The covered surface of the target, the Akkermansia UPF0102 protein AMLFYP55_00337, ran from an N-terminal helix across several strands and loops to a second helix. The binder was an antibody Fv. Its residues are marked HC (heavy chain) or LC (light chain) and numbered sequentially along each chain. Every structure and binding outcome described here came from computation, and none from measurement.

Target: MYGELAAASFLRGEGFSVLRRNWRPVRGGELDLVCRDGNCLVFVEVKTRTGNSYGGARRAVDARKRALIRRGAAEWLRQLPEPVPSRYDIVEVLYREGKPPEFRHIRGAFREKDLPAS

Starting binder: VH: QVQLQQSGPRLVRPSQTLSLTCAISGDSVSRKLVYWSWIRQSPSRGLEWLGRTWNLPGSTDDYAVSVKSRITVNPDTSRNQFTLQLNSVTPEDTALYYCAREGRIKLLRPFPMDYWGQGTLVTVSS VL: QSALTQPASVSGSPGQSITISCTGTSSDVGNLNEVSWYQQHPDKAPKVLLYEVSNRPSGVSSRFSGSKSGNTASLTISGLQAEDQADYHCSSITIGFEEVFGGGTKLTVL

A model of the two together, with the target as the first chain:
Amino acid sequence: MYGELAAASFLRGEGFSVLRRNWRPVRGGELDLVCRDGNCLVFVEVKTRTGNSYGGARRAVDARKRALIRRGAAEWLRQLPEPVPSRYDIVEVLYREGKPPEFRHIRGAFREKDLPAS
Amino acid sequence: QVQLQQSGPRLVRPSQTLSLTCAISGDSVSRKLVYWSWIRQSPSRGLEWLGRTWNLPGSTDDYAVSVKSRITVNPDTSRNQFTLQLNSVTPEDTALYYCAREGRIKLLRPFPMDYWGQGTLVTVSS
Amino acid sequence: QSALTQPASVSGSPGQSITISCTGTSSDVGNLNEVSWYQQHPDKAPKVLLYEVSNRPSGVSSRFSGSKSGNTASLTISGLQAEDQADYHCSSITIGFEEVFGGGTKLTVL
Repeated sequence: MYGELAAASFLRGEGFSVLRRNWRPVRGGELDLVCRDGNCLVFVEVKTRTGNSYGGARRAVDARKRALIRRGAAEWLRQLPEPVPSRYDIVEVLYREGKPPEFRHIRGAFREKDLPAS
Repeated sequence: QVQLQQSGPRLVRPSQTLSLTCAISGDSVSRKLVYWSWIRQSPSRGLEWLGRTWNLPGSTDDYAVSVKSRITVNPDTSRNQFTLQLNSVTPEDTALYYCAREGRIKLLRPFPMDYWGQGTLVTVSS
Repeated sequence: QSALTQPASVSGSPGQSITISCTGTSSDVGNLNEVSWYQQHPDKAPKVLLYEVSNRPSGVSSRFSGSKSGNTASLTISGLQAEDQADYHCSSITIGFEEVFGGGTKLTVL
């Protein structure tokens, strides 16, 4: 995914470590990026937009996607021998014709308790 | 203590498959969030990382672009070892090959390479 | 591989401090927050000295320290000793999760 690589590179520029991309554990769930920000594990959803007219209109994270994110995060955390602080971020990547991509980083875009179970 | 013991042929003919084995003691090839990797070293290219595997279903292995079409790294949990297979070798694949553990100092990442095998010098020639 | 550039050689006298640089030449290695350093004596496998720029694994002398500025990481060896004569390699992980190594630096202790 071109947008995911751009987002990962942007996050490394902000001092994040990128630990994995496109993780889809066998027990279900999916994570676009798994990152570390200091001592905090950060699960990042990447949203890609194009053009200038109705950008963002189709960018809502629906309940099904949020459930996949929650399940993926839970599976990652279960692999760890001890708990660590974690959060969920969004990185929006905007592509405009003839311009370099632009980034919007939304830190703590939602919390685990704000995600649907399952 | 963790030890990595390498084995495999020292001479391989061009176009054949190079196969090397790395046996692990003091750790498990199936330990989560630890990667098992192969590196080679030659005078012309220095140290060159080739690839890694980890024993976590749903994840893919990582391979260096320069060898990606020819390489496989496989864990073998029953023998507690992992292998390198490099297909269609040429004389440019002549190098000192190392296996390594990409261990974790903290639980969130798969590095650095903290234990290395003894090295196997492999010559590819007719 | 030229994604990480190191000087070919450096030298110093016992007791001095020396610094070896590692400069990223590609956006793929980013800002070098994930640089590791390895020491390699002749006929031996590399041994990790530092990871994530400045962290020392257990058992590594505090004479080895690391830093970075911009896209250049540095390994500093203080109180230089004869046994420090070796090759030194920096490495970093790319956004594609490849490890890349610098060309290596031969340290000569005079």

Each candidate carried one mutation and was compared with the template, the best design up to that point.

The first mutation was LC F97->W in CDR-L3, where the phenylalanine lay against target strand residues V18, L19, R20 and R21. Its predicted classification was strongly affinity-reducing. No reliable bound structure emerged, so the reason could only be inferred: the larger indole may not have fitted against the strand.

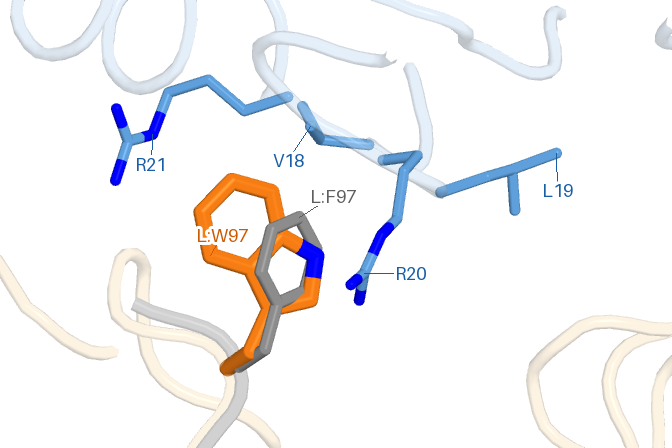
LC F97->W beside target V18, L19, R20 and R21, with the old side chain gray, the new one orange and target residues blue. These views use one predicted model apiece and draw its polar contacts as dashes; the text counts only contacts that most of the models share.

LC E34->F, in CDR-L1, replaced a glutamate that formed a salt bridge with target R12 and a hydrogen bond with target S17. With it installed, the binder was predicted to be far inferior. The complex could not be modelled with confidence. A phenyl ring can supply neither polar interaction, and its bulk may have added to the cost.

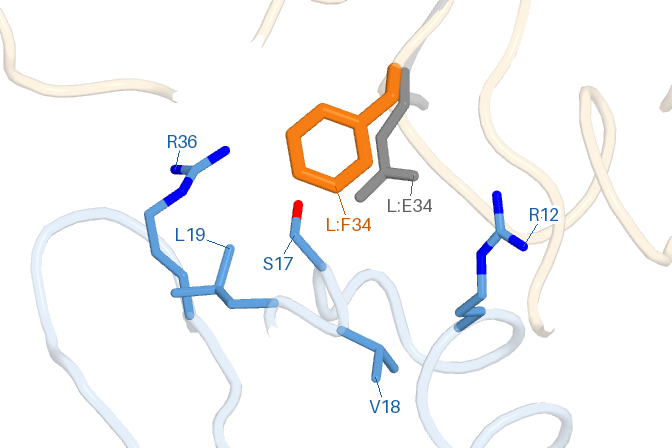
LC E34->F laid onto the template's pose, near target R12, S17 and R36.

HC P57->E changed a CDR-H2 proline that rested on target V26. Once it was introduced, the candidate became a tighter binder in the prediction and took over as template. The glutamate formed a salt bridge with target R78 and lay against target Q79, with a backbone hydrogen bond to it, although it also approached the like charge of target E75. Elsewhere, HC G58 gained a backbone hydrogen bond to target W23 and LC I95 reached target L5, while HC L33 lost contact with Q79. The new bonds probably outweighed the repulsion.

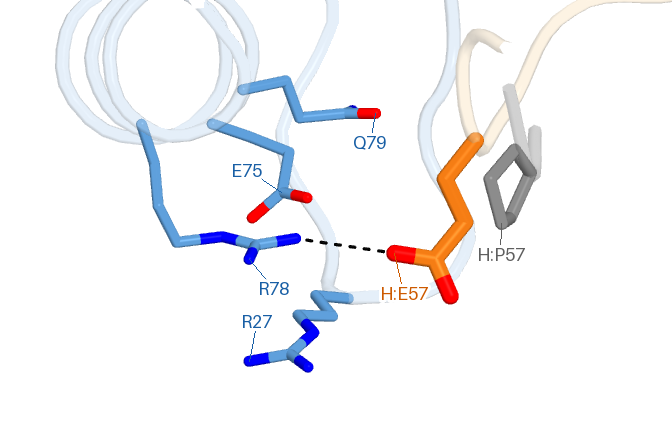
HC P57->E near target E75, R78 and Q79, with the old binder laid onto the new pose.

HC W54->F shrank a CDR-H2 ring that leaned on target R20. By the model's reckoning, this candidate bound about as well as the template, which was kept. Phenylalanine met R20 too, suggesting that either aromatic face could support the arginine.

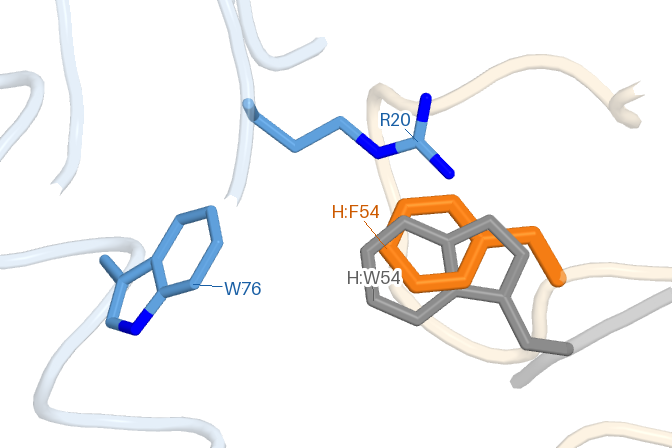
HC W54->F with target R20 and W76.

In CDR-H1, HC K32->H exchanged a lysine that was hydrogen-bonded to target Q79. The computation classed the mutant as affinity-reducing. Histidine also bonded to Q79, so the contacts did not explain the decline.

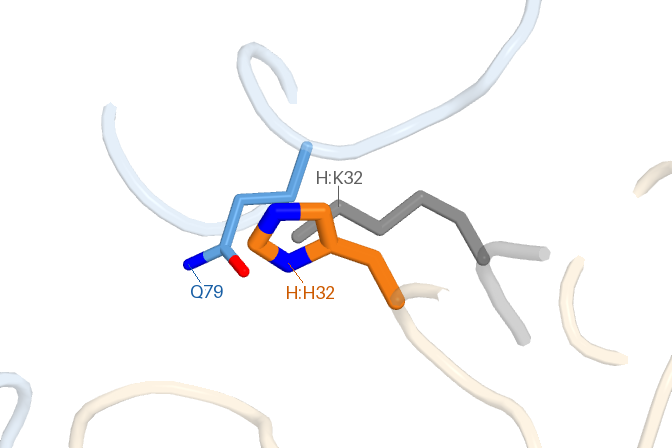
HC K32->H beside target Q79.

HC L56->Q altered a CDR-H2 leucine nestled against target W23, W76 and Q79. With glutamine in place, the candidate was expected to prove a much inferior binder. It yielded no trustworthy bound arrangement. A polar amide was presumably a poor substitute for hydrocarbon beside the tryptophan rings.

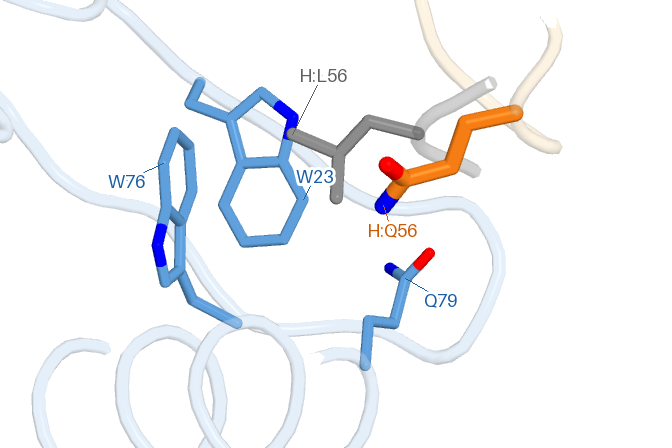
HC L56->Q laid onto the template's pose, with target W23, W76 and Q79.

HC G58->V added a branched side chain to the CDR-H2 residue whose backbone bonded to target W23. Once valine was introduced, the modelled binding became far weaker. The binder's placement was left uncertain. Valine may have crowded the target, or disfavored a backbone turn that glycine adopts easily.

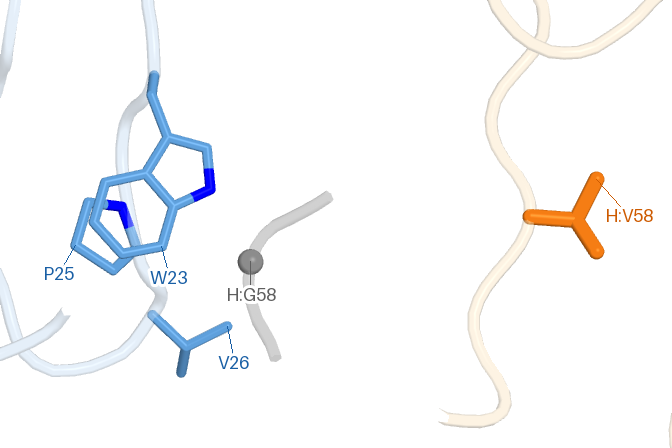
HC G58->V laid onto the template's pose, near target W23, P25 and V26.

LC G96->E replaced a CDR-L3 glycine that only grazed target R21. The model rated this candidate a stronger binder than the template, and the mutation was carried forward alongside HC P57->E. The glutamate formed a salt bridge with R21. The gain most likely came from giving that arginine an oppositely charged partner while the other contacts stayed in place.

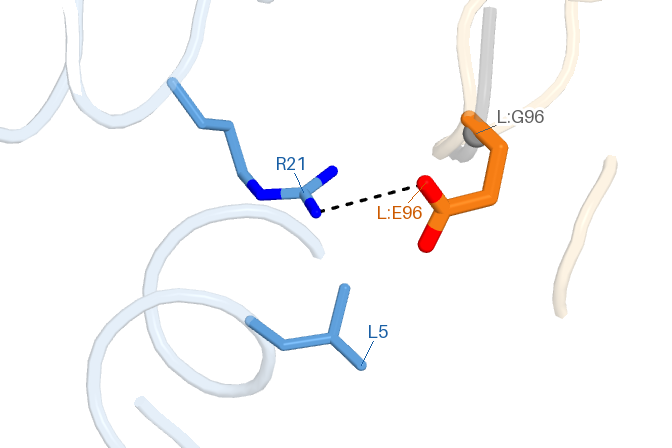
LC G96->E with target L5 and R21.

HC L56->K put a positive charge where leucine met target W23, W76 and Q79. The predicted effect was affinity-reducing. Lysine found no lasting contact with the target, and the neighborhood shifted. HC K32 and HC E57 lost their hydrogen bonds to Q79, HC L33 moved from target L80 to Q79, and HC R52 came near the like charge of target R20. Together with the glutamine result, this suggested that the site preferred a nonpolar side chain.

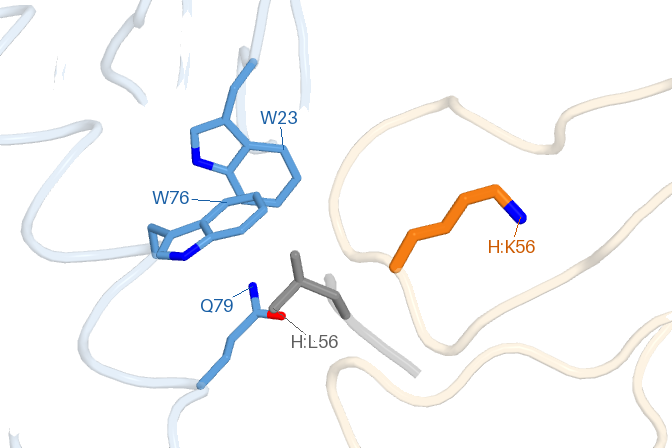
HC L56->K beside target W23, W76 and Q79.

LC E34->Q kept the shape but removed the charge of the glutamate paired with target R12 and S17. With the amide installed, the binder was computed to be inferior. Glutamine merely brushed both residues, and HC K32 lost its hydrogen bond to target Q79. Since both a near match in shape and a bulky ring had fared worse here, the carboxylate itself appeared to matter.

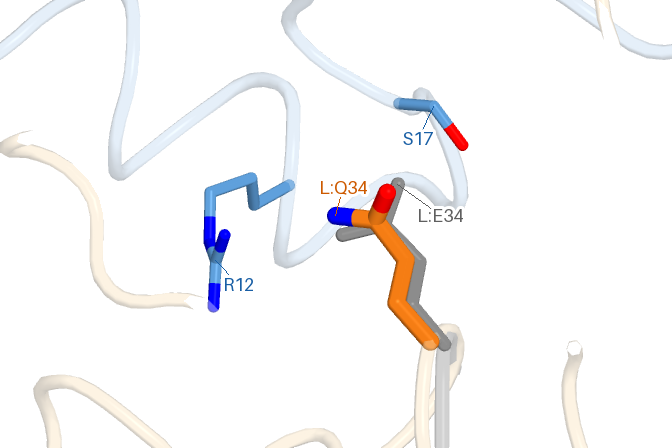
LC E34->Q with target R12 and S17.

LC F97->Y added a hydroxyl to the ring that lay along target V18 to R21. After this change, the candidate became a weaker binder in the model. Tyrosine stayed against target L19 and R20 and hydrogen-bonded to the backbone of R21, but no longer packed against V18 or R21. As with tryptophan, the enlarged side chain probably fitted less well, and the new bond did not seem to compensate.

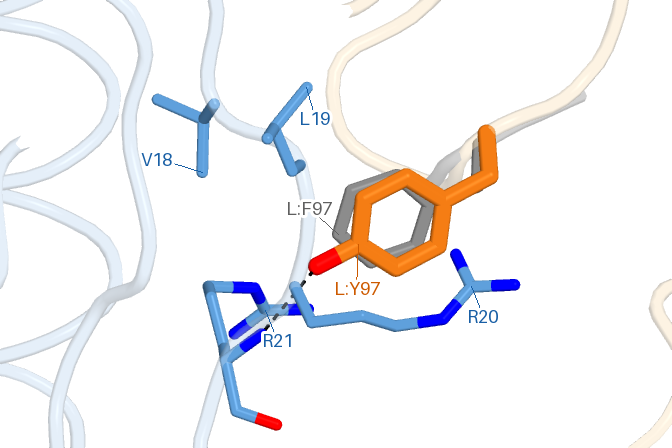
LC F97->Y beside target V18, L19, R20 and R21.

HC R109->G removed a CDR-H3 arginine that pressed against target R36, another positive side chain. By the model's estimate, this candidate bound more strongly than the template, and it became the new template. Glycine made only glancing contact with R36, and HC L108 lost its contact with target L80. Relief of charge repulsion was plausibly worth more than the packing given up.

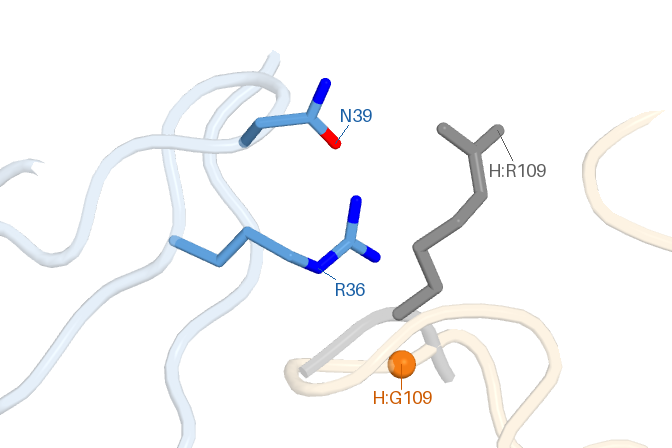
HC R109->G near target R36 and N39.

HC P110->L changed the adjacent proline, which scarcely reached target R36. The prediction placed this mutant in the affinity-reducing class. Leucine made no consistent target contact, and HC L108 lost its backbone hydrogen bond to R36. The proline may have served indirectly, holding CDR-H3 in a shape that allowed that bond.

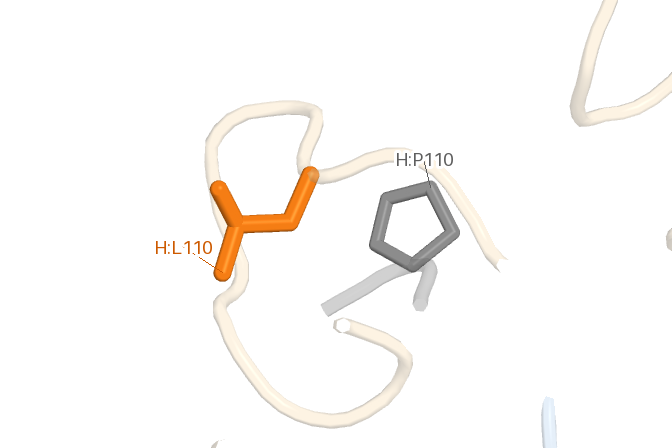
HC P110->L, with the old binder laid onto the new pose and no target residue close enough to draw.

HC S59->K replaced a CDR-H2 serine hydrogen-bonded to target W23. With lysine installed, the binder was predicted to be roughly equivalent, and the template was retained. Lysine only skimmed target R20 and W23, which implied that the serine's bond had contributed little on balance.

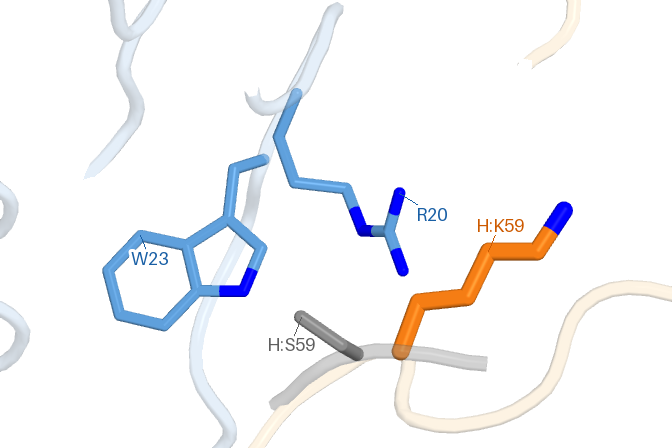
HC S59->K with target R20 and W23.

The best design of the series combined HC P57->E, LC G96->E and HC R109->G. Its predicted binding ranked far above that of the starting binder, and its interface was modelled with confidence.

Final binder: VH: QVQLQQSGPRLVRPSQTLSLTCAISGDSVSRKLVYWSWIRQSPSRGLEWLGRTWNLEGSTDDYAVSVKSRITVNPDTSRNQFTLQLNSVTPEDTALYYCAREGRIKLLGPFPMDYWGQGTLVTVSS VL: QSALTQPASVSGSPGQSITISCTGTSSDVGNLNEVSWYQQHPDKAPKVLLYEVSNRPSGVSSRFSGSKSGNTASLTISGLQAEDQADYHCSSITIEFEEVFGGGTKLTVL

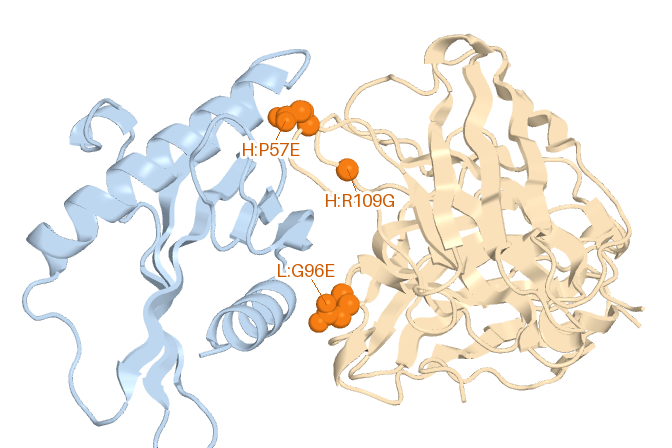
The whole final complex, with the target pale blue, the binder pale orange and the side chains that differ from the start as orange spheres.

On this target, the predictions favored a binder that met exposed arginines with carboxylates. LC E34 paired with target R12 and LC E96 with target R21. HC D62 and LC E52, neither of which was varied, paired with target R20 and R36 respectively. Near R36, glycine was preferred to arginine at HC 109. Glutamate was also preferred to proline at HC 57, although in the final model it kept its backbone bond to target Q79 without the bridge to target R78, so charge may not have been its whole benefit.

The favored packing came from phenylalanine at LC 97 along the target strand and leucine at HC 56 against the target tryptophans, with further contacts from the unvaried LC I95, HC L107 and HC L108. Glycine at HC 58 and proline at HC 110 were best retained, probably for loop shape, whereas HC 54 accepted phenylalanine and HC 59 accepted lysine. The predictions argued against a larger aromatic at LC 97, a polar or charged residue at HC 56, a neutral one at LC 34, histidine in place of lysine at HC 32, and a positive charge beside target R36.